# Designing a nanobody against an excisionase family protein

Our target was an excisionase family DNA binding protein from Rhodobacterales, possibly a single domain of it. The site spanned helices, neighbouring loops and a little strand, mixing charged and hydrophobic side chains.

Target sequence: MEQFDDMLTPREWCKKLQKSGAIISERALRTKAREHGQFYALGRAMMLSADHVEKLLTLDAANSKRAD

The starting binder was a 119-residue nanobody: QVQLVESGGGLVQAGGSLRLSCAASGYTDSIFYMGWYRQAPGKERELVAGIFSRSGSTYYADSVKGRFTISRDNAKNTVYLQMNSLKPEDTAVYYCAALGVRPSAPWYWGQGTQVTVSS

A model of the two together, with the target as the first chain:
Amino acid sequence: MEQFDDMLTPREWCKKLQKSGAIISERALRTKAREHGQFYALGRAMMLSADHVEKLLTLDAANSKRAD
Amino acid sequence: QVQLVESGGGLVQAGGSLRLSCAASGYTDSIFYMGWYRQAPGKERELVAGIFSRSGSTYYADSVKGRFTISRDNAKNTVYLQMNSLKPEDTAVYYCAALGVRPSAPWYWGQGTQVTVSS
């Protein structure tokens, strides 16, 4: 199937995850996605799959758990 | 497309323990995140604990950290909440929630199970 069937923008993901324990701003999500290459471009939009988001949140959670 | 059924609630004395279970059925392979939420009378629903399916990363509310443990049995599509050192303030209806991987998938919610902690 098309690789974009299950993708959302970072803003849409932040809204979807609002009730979860994972706290990440739209800006932070966009920044981390670019830093780790975890996104697809669709025109001018950045699109993130669920796999992208979970990987990015895992990186963020590990930093939080290990932060001094 | 996903049904969630909670069990394990009940009446327990302060200092006691309970274990909640949430069994998921339907399109369970699409579940991205599962969590436990609670709502006391007159209060807003709040996150208790959550777990992501692939990473296994967990998140806890500060009020339950160190006392509650969320875990998942992927083979049974079941999430557990082990609640130890229970306090009267933990009295609430506890809801299981799940979020699917598809962008259009809504949050799925169970019907809730009552936990009552007496002093």

Every structure and outcome here was computed, and nothing was measured. Numbering runs sequentially along each chain, without an antibody scheme. Edits were always to the binder, and each trial was built on and compared with the best design so far.

## Trial 1

We began with Ser55 to His in CDR2 and Trp107 to His in CDR3. The starting design had no reliable placement on the target, so neither old residue had known contacts. The pair was predicted to weaken binding. The variant had no reliable placement either, leaving no structural explanation.

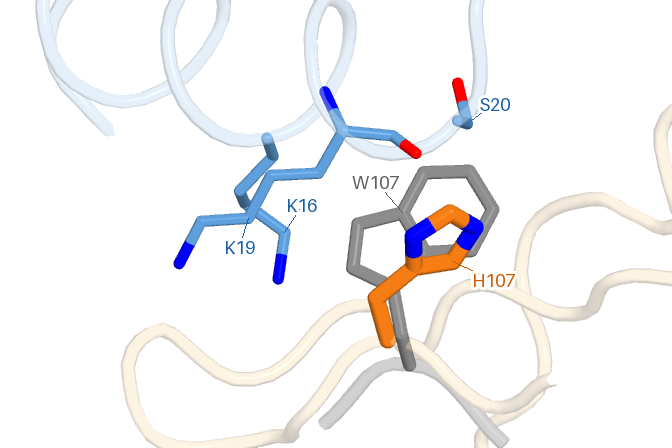
Trp107 to His near target Lys16, Lys19 and Ser20, with the old side chain gray, the new one orange and target residues blue. In every panel, a dashed line is a polar contact in that particular model; the text counts only contacts that most of the models share.

## Trial 2

Next came Tyr59 to Trp, Leu99 to Tyr and Pro103 to Ala, again at positions without known partners. The result was a predicted loss. With the complex still undefined, we could not say why.

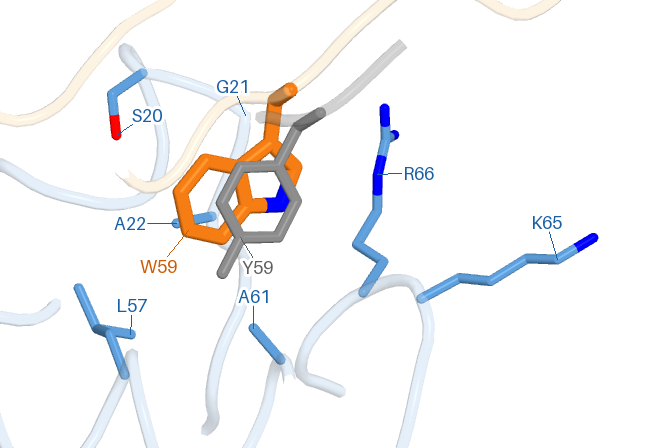
Tyr59 to Trp, with target Gly21, Ala22 and Leu57.

## Trial 3

Ser55 to Lys and Gly100 to Glu put charges where no contacts had been established. These edits were expected to hurt binding. No credible pose emerged to explain it, and we kept the starting design.

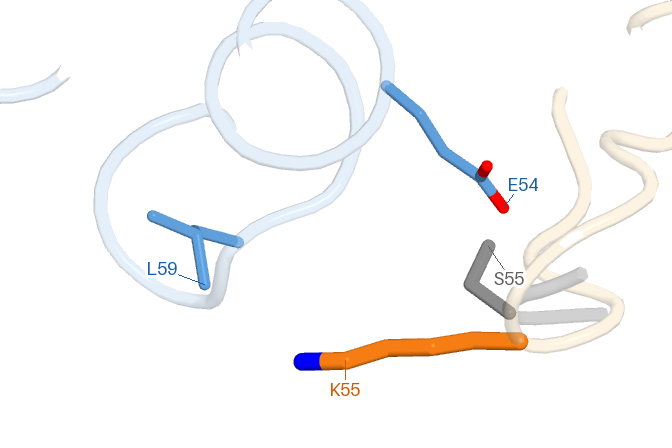
Ser55 to Lys, with target Glu54 and Leu59.

## Trial 4

Here we had Phe52 to Leu in CDR2 and Pro103 to Arg in CDR3, neither with an assigned partner. A large predicted gain followed, and both edits were carried forward.

Now there was an interface to look at. Leu52 lay against target Glu54 and Leu57. Arg103 formed a salt bridge with target Glu12, touched Leu8, and hydrogen-bonded to the backbones of Asp5 and Met7. A long, positive side chain plausibly suited this acidic region, though the two edits shared the credit.

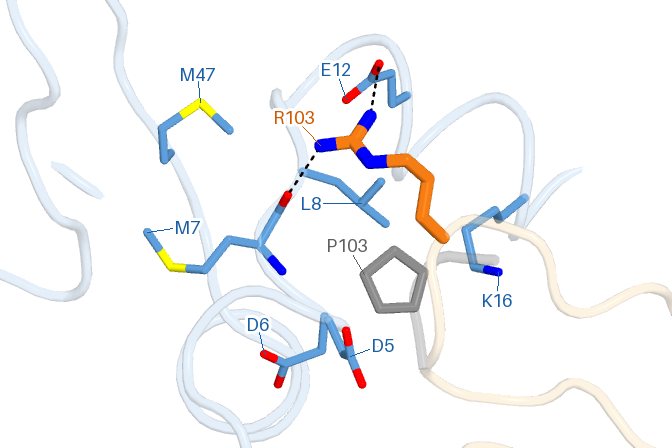
Pro103 to Arg, with target Asp5, Met7, Leu8 and Glu12.

## Trial 5

The edits were Phe32 to Arg, Gly56 to Ser and Tyr59 to His. Phe32, in CDR1, sat among target Trp13, Leu17, Ala50, Val53, Glu54 and Leu57. Gly56 grazed target Glu54, and Tyr59 covered Gly21 and Ala22.

Affinity was expected to be sharply reduced, and the pose became uncertain. Putting a charge into Phe32's largely hydrophobic pocket was one likely cause.

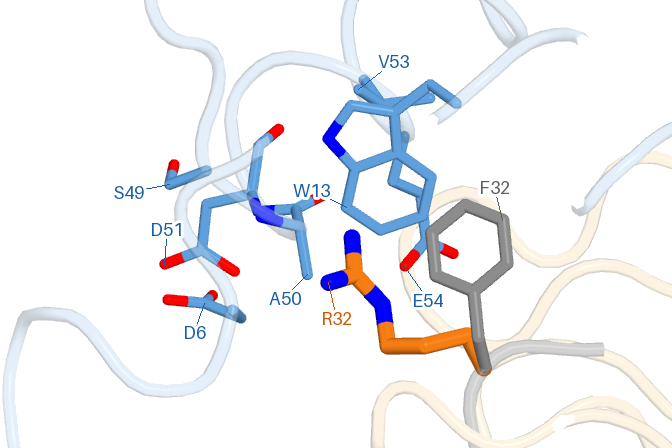
Phe32 to Arg, with target Trp13, Ala50, Val53 and Glu54.

## Trial 6

Consider Leu52 to Asn, Ser55 to His and Trp107 to Ser. Leu52 touched target Glu54 and Leu57, while Ser55 hydrogen-bonded to Glu54 and Thr58. Trp107 rested on target Lys19 and Ser20 and hydrogen-bonded to the backbone of Lys16.

Together they were predicted to weaken binding greatly, with no dependable pose. Smaller, polar residues at 52 and 107 probably gave up useful packing.

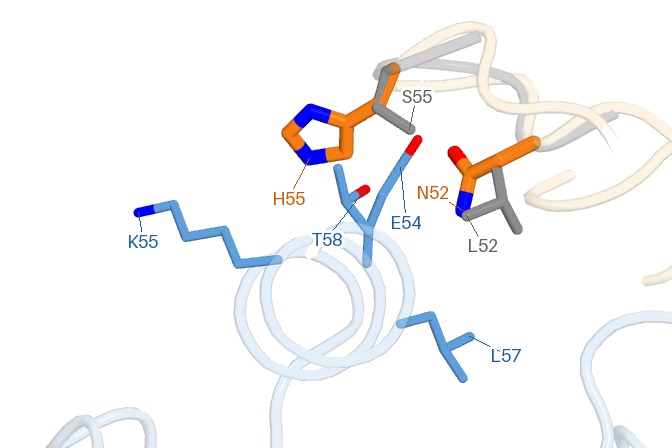
Ser55 to His and Leu52 to Asn, with target Glu54, Leu57 and Thr58.

## Trial 7

This trial combined Phe32 to Tyr, Ser55 to Asp and Trp107 to Leu. These positions faced, respectively, the target's Trp13 pocket, Glu54 and Thr58, and the stretch from Lys16 to Ser20.

The predicted loss was large, and the binder had no clear placement. Each edit was suspect: tyrosine could bury a hydroxyl, aspartate could repel target Glu54, and leucine lacked tryptophan's hydrogen-bond donor.

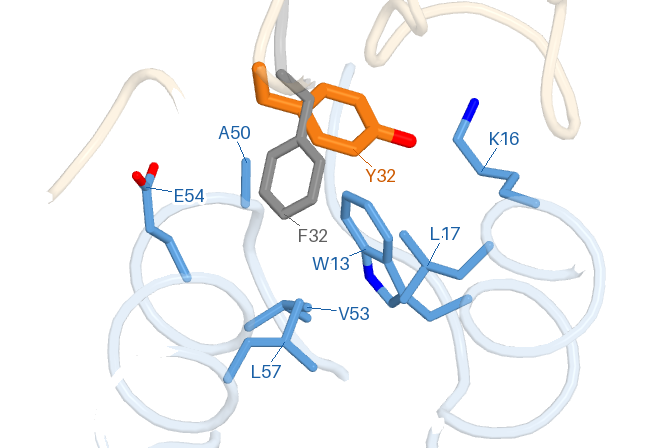
Phe32 to Tyr, with target Trp13, Leu17, Val53 and Leu57.

## Trial 8

We then tried Leu52 to Phe, Arg54 to Lys and Arg103 to Phe. Leu52 met target Glu54 and Leu57, and the binder's Arg54 and Arg103 made salt bridges with target Asp51 and Glu12, respectively.

This set was expected to hurt binding badly. No trustworthy pose remained. Phenylalanine at 103 could not pair with a carboxylate, which may have contributed.

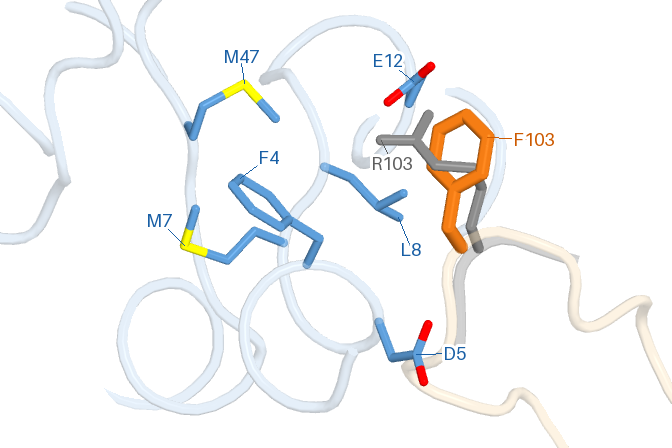
Arg103 to Phe, with target Asp5, Met7, Leu8 and Glu12.

## Trial 9

Two CDR3 edits followed, Val101 to Arg and Trp107 to Tyr. Valine had touched target Asp6 and Ala50, and tryptophan Lys16, Lys19 and Ser20.

They were predicted to weaken binding substantially, leaving the complex unresolved. Despite the nearby acid, arginine may have been too bulky, or tyrosine may have failed to reproduce the indole's fit.

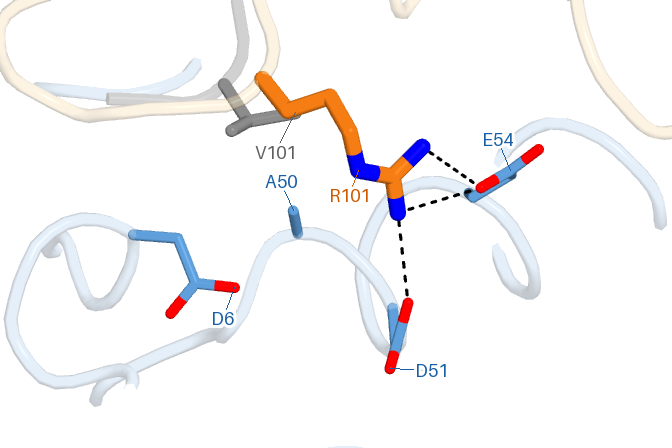
Val101 to Arg, with target Asp6, Ala50, Asp51 and Glu54.

## Trial 10

Ser57 to Val came with Pro106 to Gly. The serine hydrogen-bonded to target Thr58, while the proline had no lasting contact. The pair was expected to enhance affinity and joined the best design so far.

Val57 now packed against target Thr58, whose methyl group offers a nonpolar surface. Gly106 made no steady contact, but the binder's Ala105 gained a backbone hydrogen bond to target Lys16. Glycine may have let the loop settle, though neither edit was tested alone.

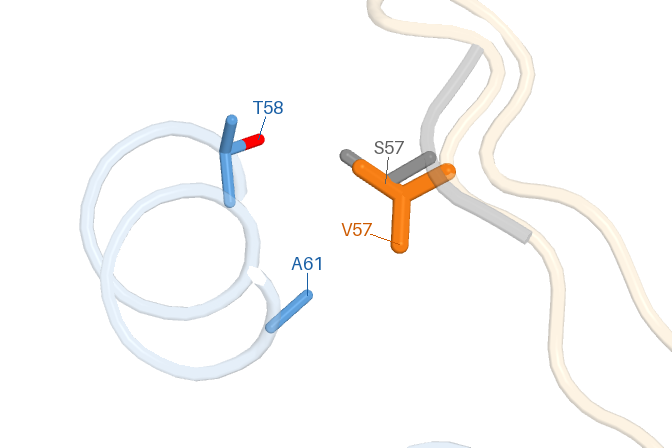
Ser57 to Val, with target Thr58 and Ala61.

## Trial 11

Now take Ser55 to Ala, Gly100 to Ser and Ala105 to Gly. Ser55 hydrogen-bonded to target Glu54 and Thr58, and the other two bonded to target Lys16 through their backbones. Predicted binding was essentially unchanged, so the edits were not kept.

All three backbone bonds survived, although the serine hydroxyl's bonds at 55 went. The binder's Arg54 gained a salt bridge to target Glu54, which Leu52 stopped touching, and Val101 reached target Trp13. Gains and losses may have balanced.

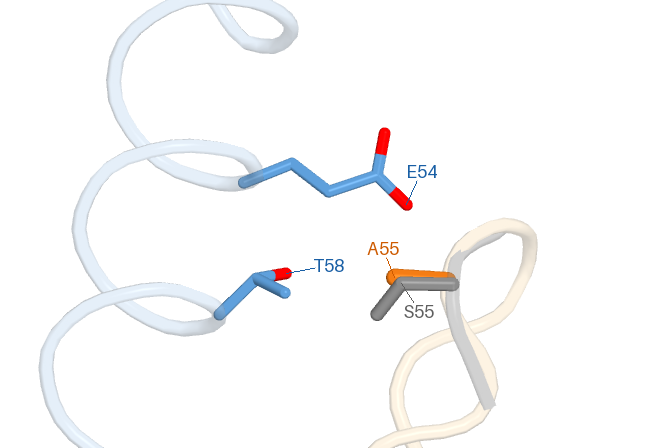
Ser55 to Ala, with target Glu54 and Thr58.

## Trial 12

The next edits were Phe32 to Met, Val57 to Thr and Tyr59 to Met. Phe32 filled the target's hydrophobic pocket, Val57 touched Thr58, and Tyr59 lay over Gly21 and Ala22. Here we saw a large predicted loss.

Met32 retained only target Trp13, Thr57 merely brushed Thr58 and Ala61, and Met59 kept only Ala22. Flexible methionines apparently covered these surfaces less well than flat rings.

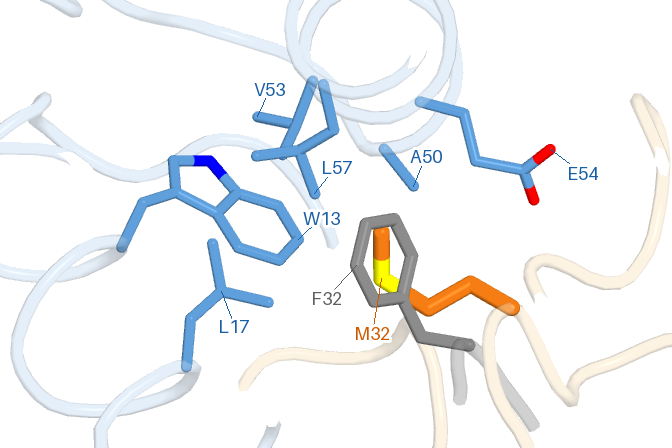
Phe32 to Met, with target Trp13, Leu17, Val53 and Leu57.

## Trial 13

We paired Val101 to Pro with Ala105 to Gly. Val101 contacted target Asp6 and Ala50, and Ala105's backbone bonded to Lys16. The combination was expected to reduce affinity steeply, and no convincing pose was found. Stiffening one point of CDR3 while loosening another might have altered its shape.

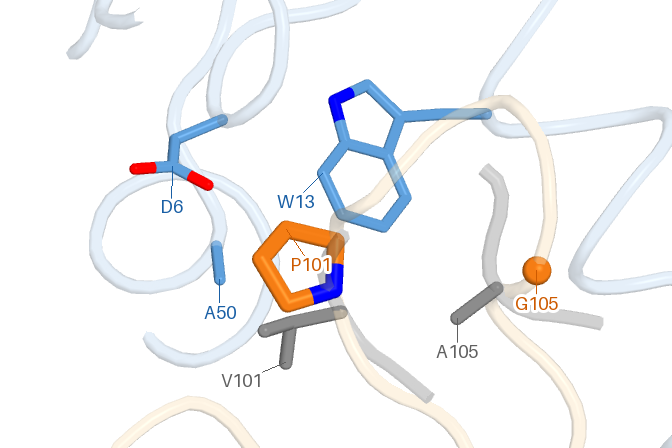
Val101 to Pro and Ala105 to Gly, with target Asp6, Trp13 and Ala50.

## Trial 14

This variant carried Leu52 to Phe, Arg102 to Lys and Arg103 to Gly. Leu52 touched target Glu54 and Leu57. Arg102 formed a salt bridge with target Asp5 and a backbone bond to Lys16, while Arg103 engaged Asp5, Met7, Leu8 and Glu12.

Binding was predicted to weaken markedly. Phe52 reached target Leu17, Ala22 and Leu57, but the binder's Phe32 lost Leu57. Lys102 only packed against target Asp5 and Asp6, and Gly103 held nothing. Losing both salt bridges was a likely cost.

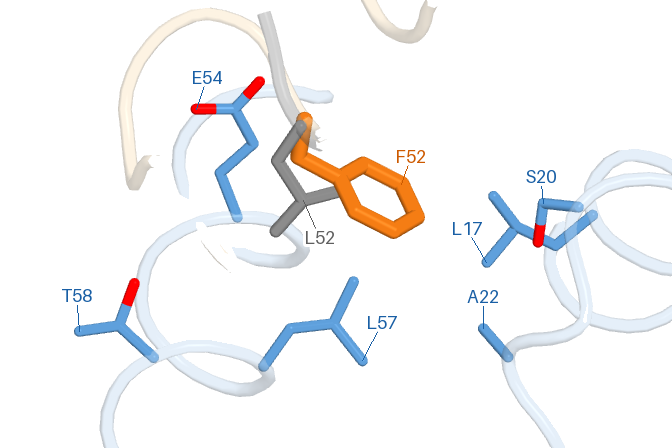
Leu52 to Phe, with target Leu17, Ala22 and Leu57.

## Trial 15

Ser55 to Ala was combined with Val101 to Pro. The serine bonded to target Glu54 and Thr58, and the valine touched Asp6 and Ala50. A large predicted loss resulted.

Ala55 kept only its backbone bond to target Glu54, and Pro101 just skimmed its surroundings. The binder's Tyr33 also lost its bond to target Gly21. In this version of the loop, proline seemed to seat poorly.

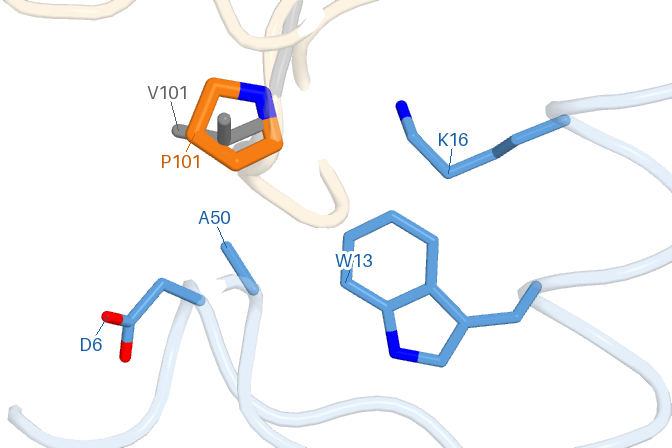
Val101 to Pro, with target Asp6, Trp13, Lys16 and Ala50.

## Trial 16

Then came Tyr33 to Asn and Leu99 to His. Tyr33 rested on target Ser20 and hydrogen-bonded to the backbone of Gly21, while Leu99 packed against Lys16 and Leu17.

These edits were expected to hurt binding severely, and the placement became unreliable. Asparagine may have been too short to reach, and histidine too polar for leucine's role.

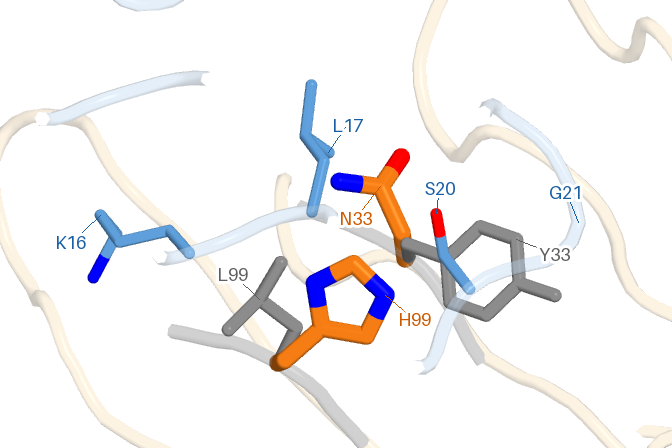
Leu99 to His and Tyr33 to Asn, with target Lys16, Leu17, Ser20 and Gly21.

## Trial 17

We brought together Ser55 to Ala, Gly100 to Ser and Val101 to Pro. The old residues contacted target Glu54 and Thr58, Lys16, and Asp6 and Ala50, respectively. This set was predicted to strengthen binding, and all three edits were carried forward.

Pro101 packed against target Asp6, Trp13 and Ala50, while Ala55 and Ser100 kept their backbone bonds. The binder's Arg54 added a salt bridge to target Glu54, which Leu52 no longer touched, and Arg103 engaged target Asp5 more closely.

Notice that only Ser100 separated this variant from trial 15, so it made the difference in this background. It added no new contact itself; perhaps replacing flexible glycine shaped the loop to accommodate proline.

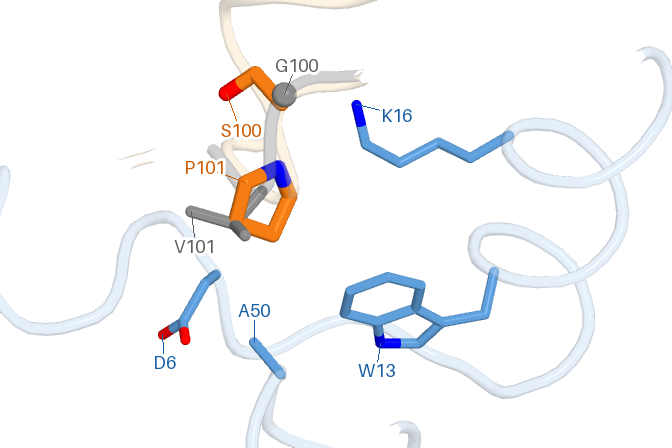
Val101 to Pro and Gly100 to Ser, with target Asp6, Trp13, Lys16 and Ala50.

## Trial 18

Here the edits were Tyr33 to Ile, Tyr59 to Arg and Leu99 to Phe. The tyrosines covered the target loop from Ser20 to Ala22, and Leu99 touched Lys16.

The prediction was a large loss, without a well-defined pose. Removing both rings probably uncovered that loop, though crowding by Phe99 was also possible.

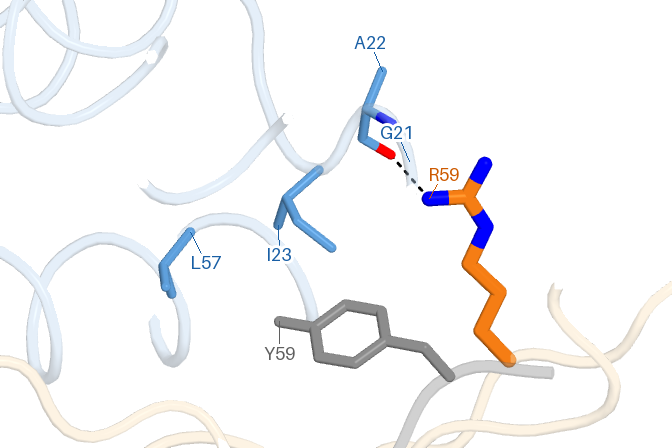
Tyr59 to Arg, with target Gly21, Ala22, Ile23 and Leu57.

## What this target wants

The best design overall came from trial 17: QVQLVESGGGLVQAGGSLRLSCAASGYTDSIFYMGWYRQAPGKERELVAGILSRAGVTYYADSVKGRFTISRDNAKNTVYLQMNSLKPEDTAVYYCAALSPRRSAGWYWGQGTQVTVSS

It carried Phe52 to Leu, Ser55 to Ala, Ser57 to Val, Gly100 to Ser, Val101 to Pro, Pro103 to Arg and Pro106 to Gly. It was predicted to bind far better than the start, with moderate confidence in its interface.

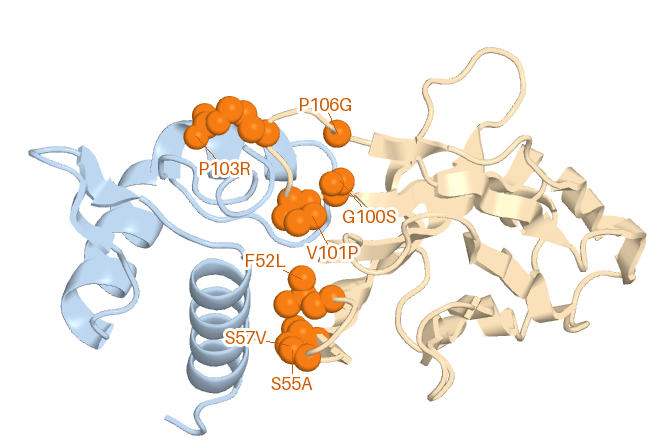
The whole final complex, with the target pale blue, the binder pale orange and side chains that differ from the start as orange spheres.

Because edits came in groups, these preferences are inferences. The predictions favored a hydrophobic centre, with the binder's Phe32 in the pocket lined by target Trp13, Leu17, Val53 and Leu57, and Leu52 and Val57 packing nearby. They favored aromatic Tyr33, Tyr59 and Trp107 over the target stretch from Lys16 to Ala22, with Leu99 alongside. They also favored arginines at binder positions 54, 102 and 103, facing target Asp51 and Glu54, Asp5, and Glu12, respectively.

CDR3's backbone bonds to target Lys16 made loop shape look important, and Pro101 was favored only in the company of Ser100. Position 55 did best small and neutral. The predictions argued against polar or flexible substitutes for Phe32, against replacing the other interface rings, and against giving up the arginines.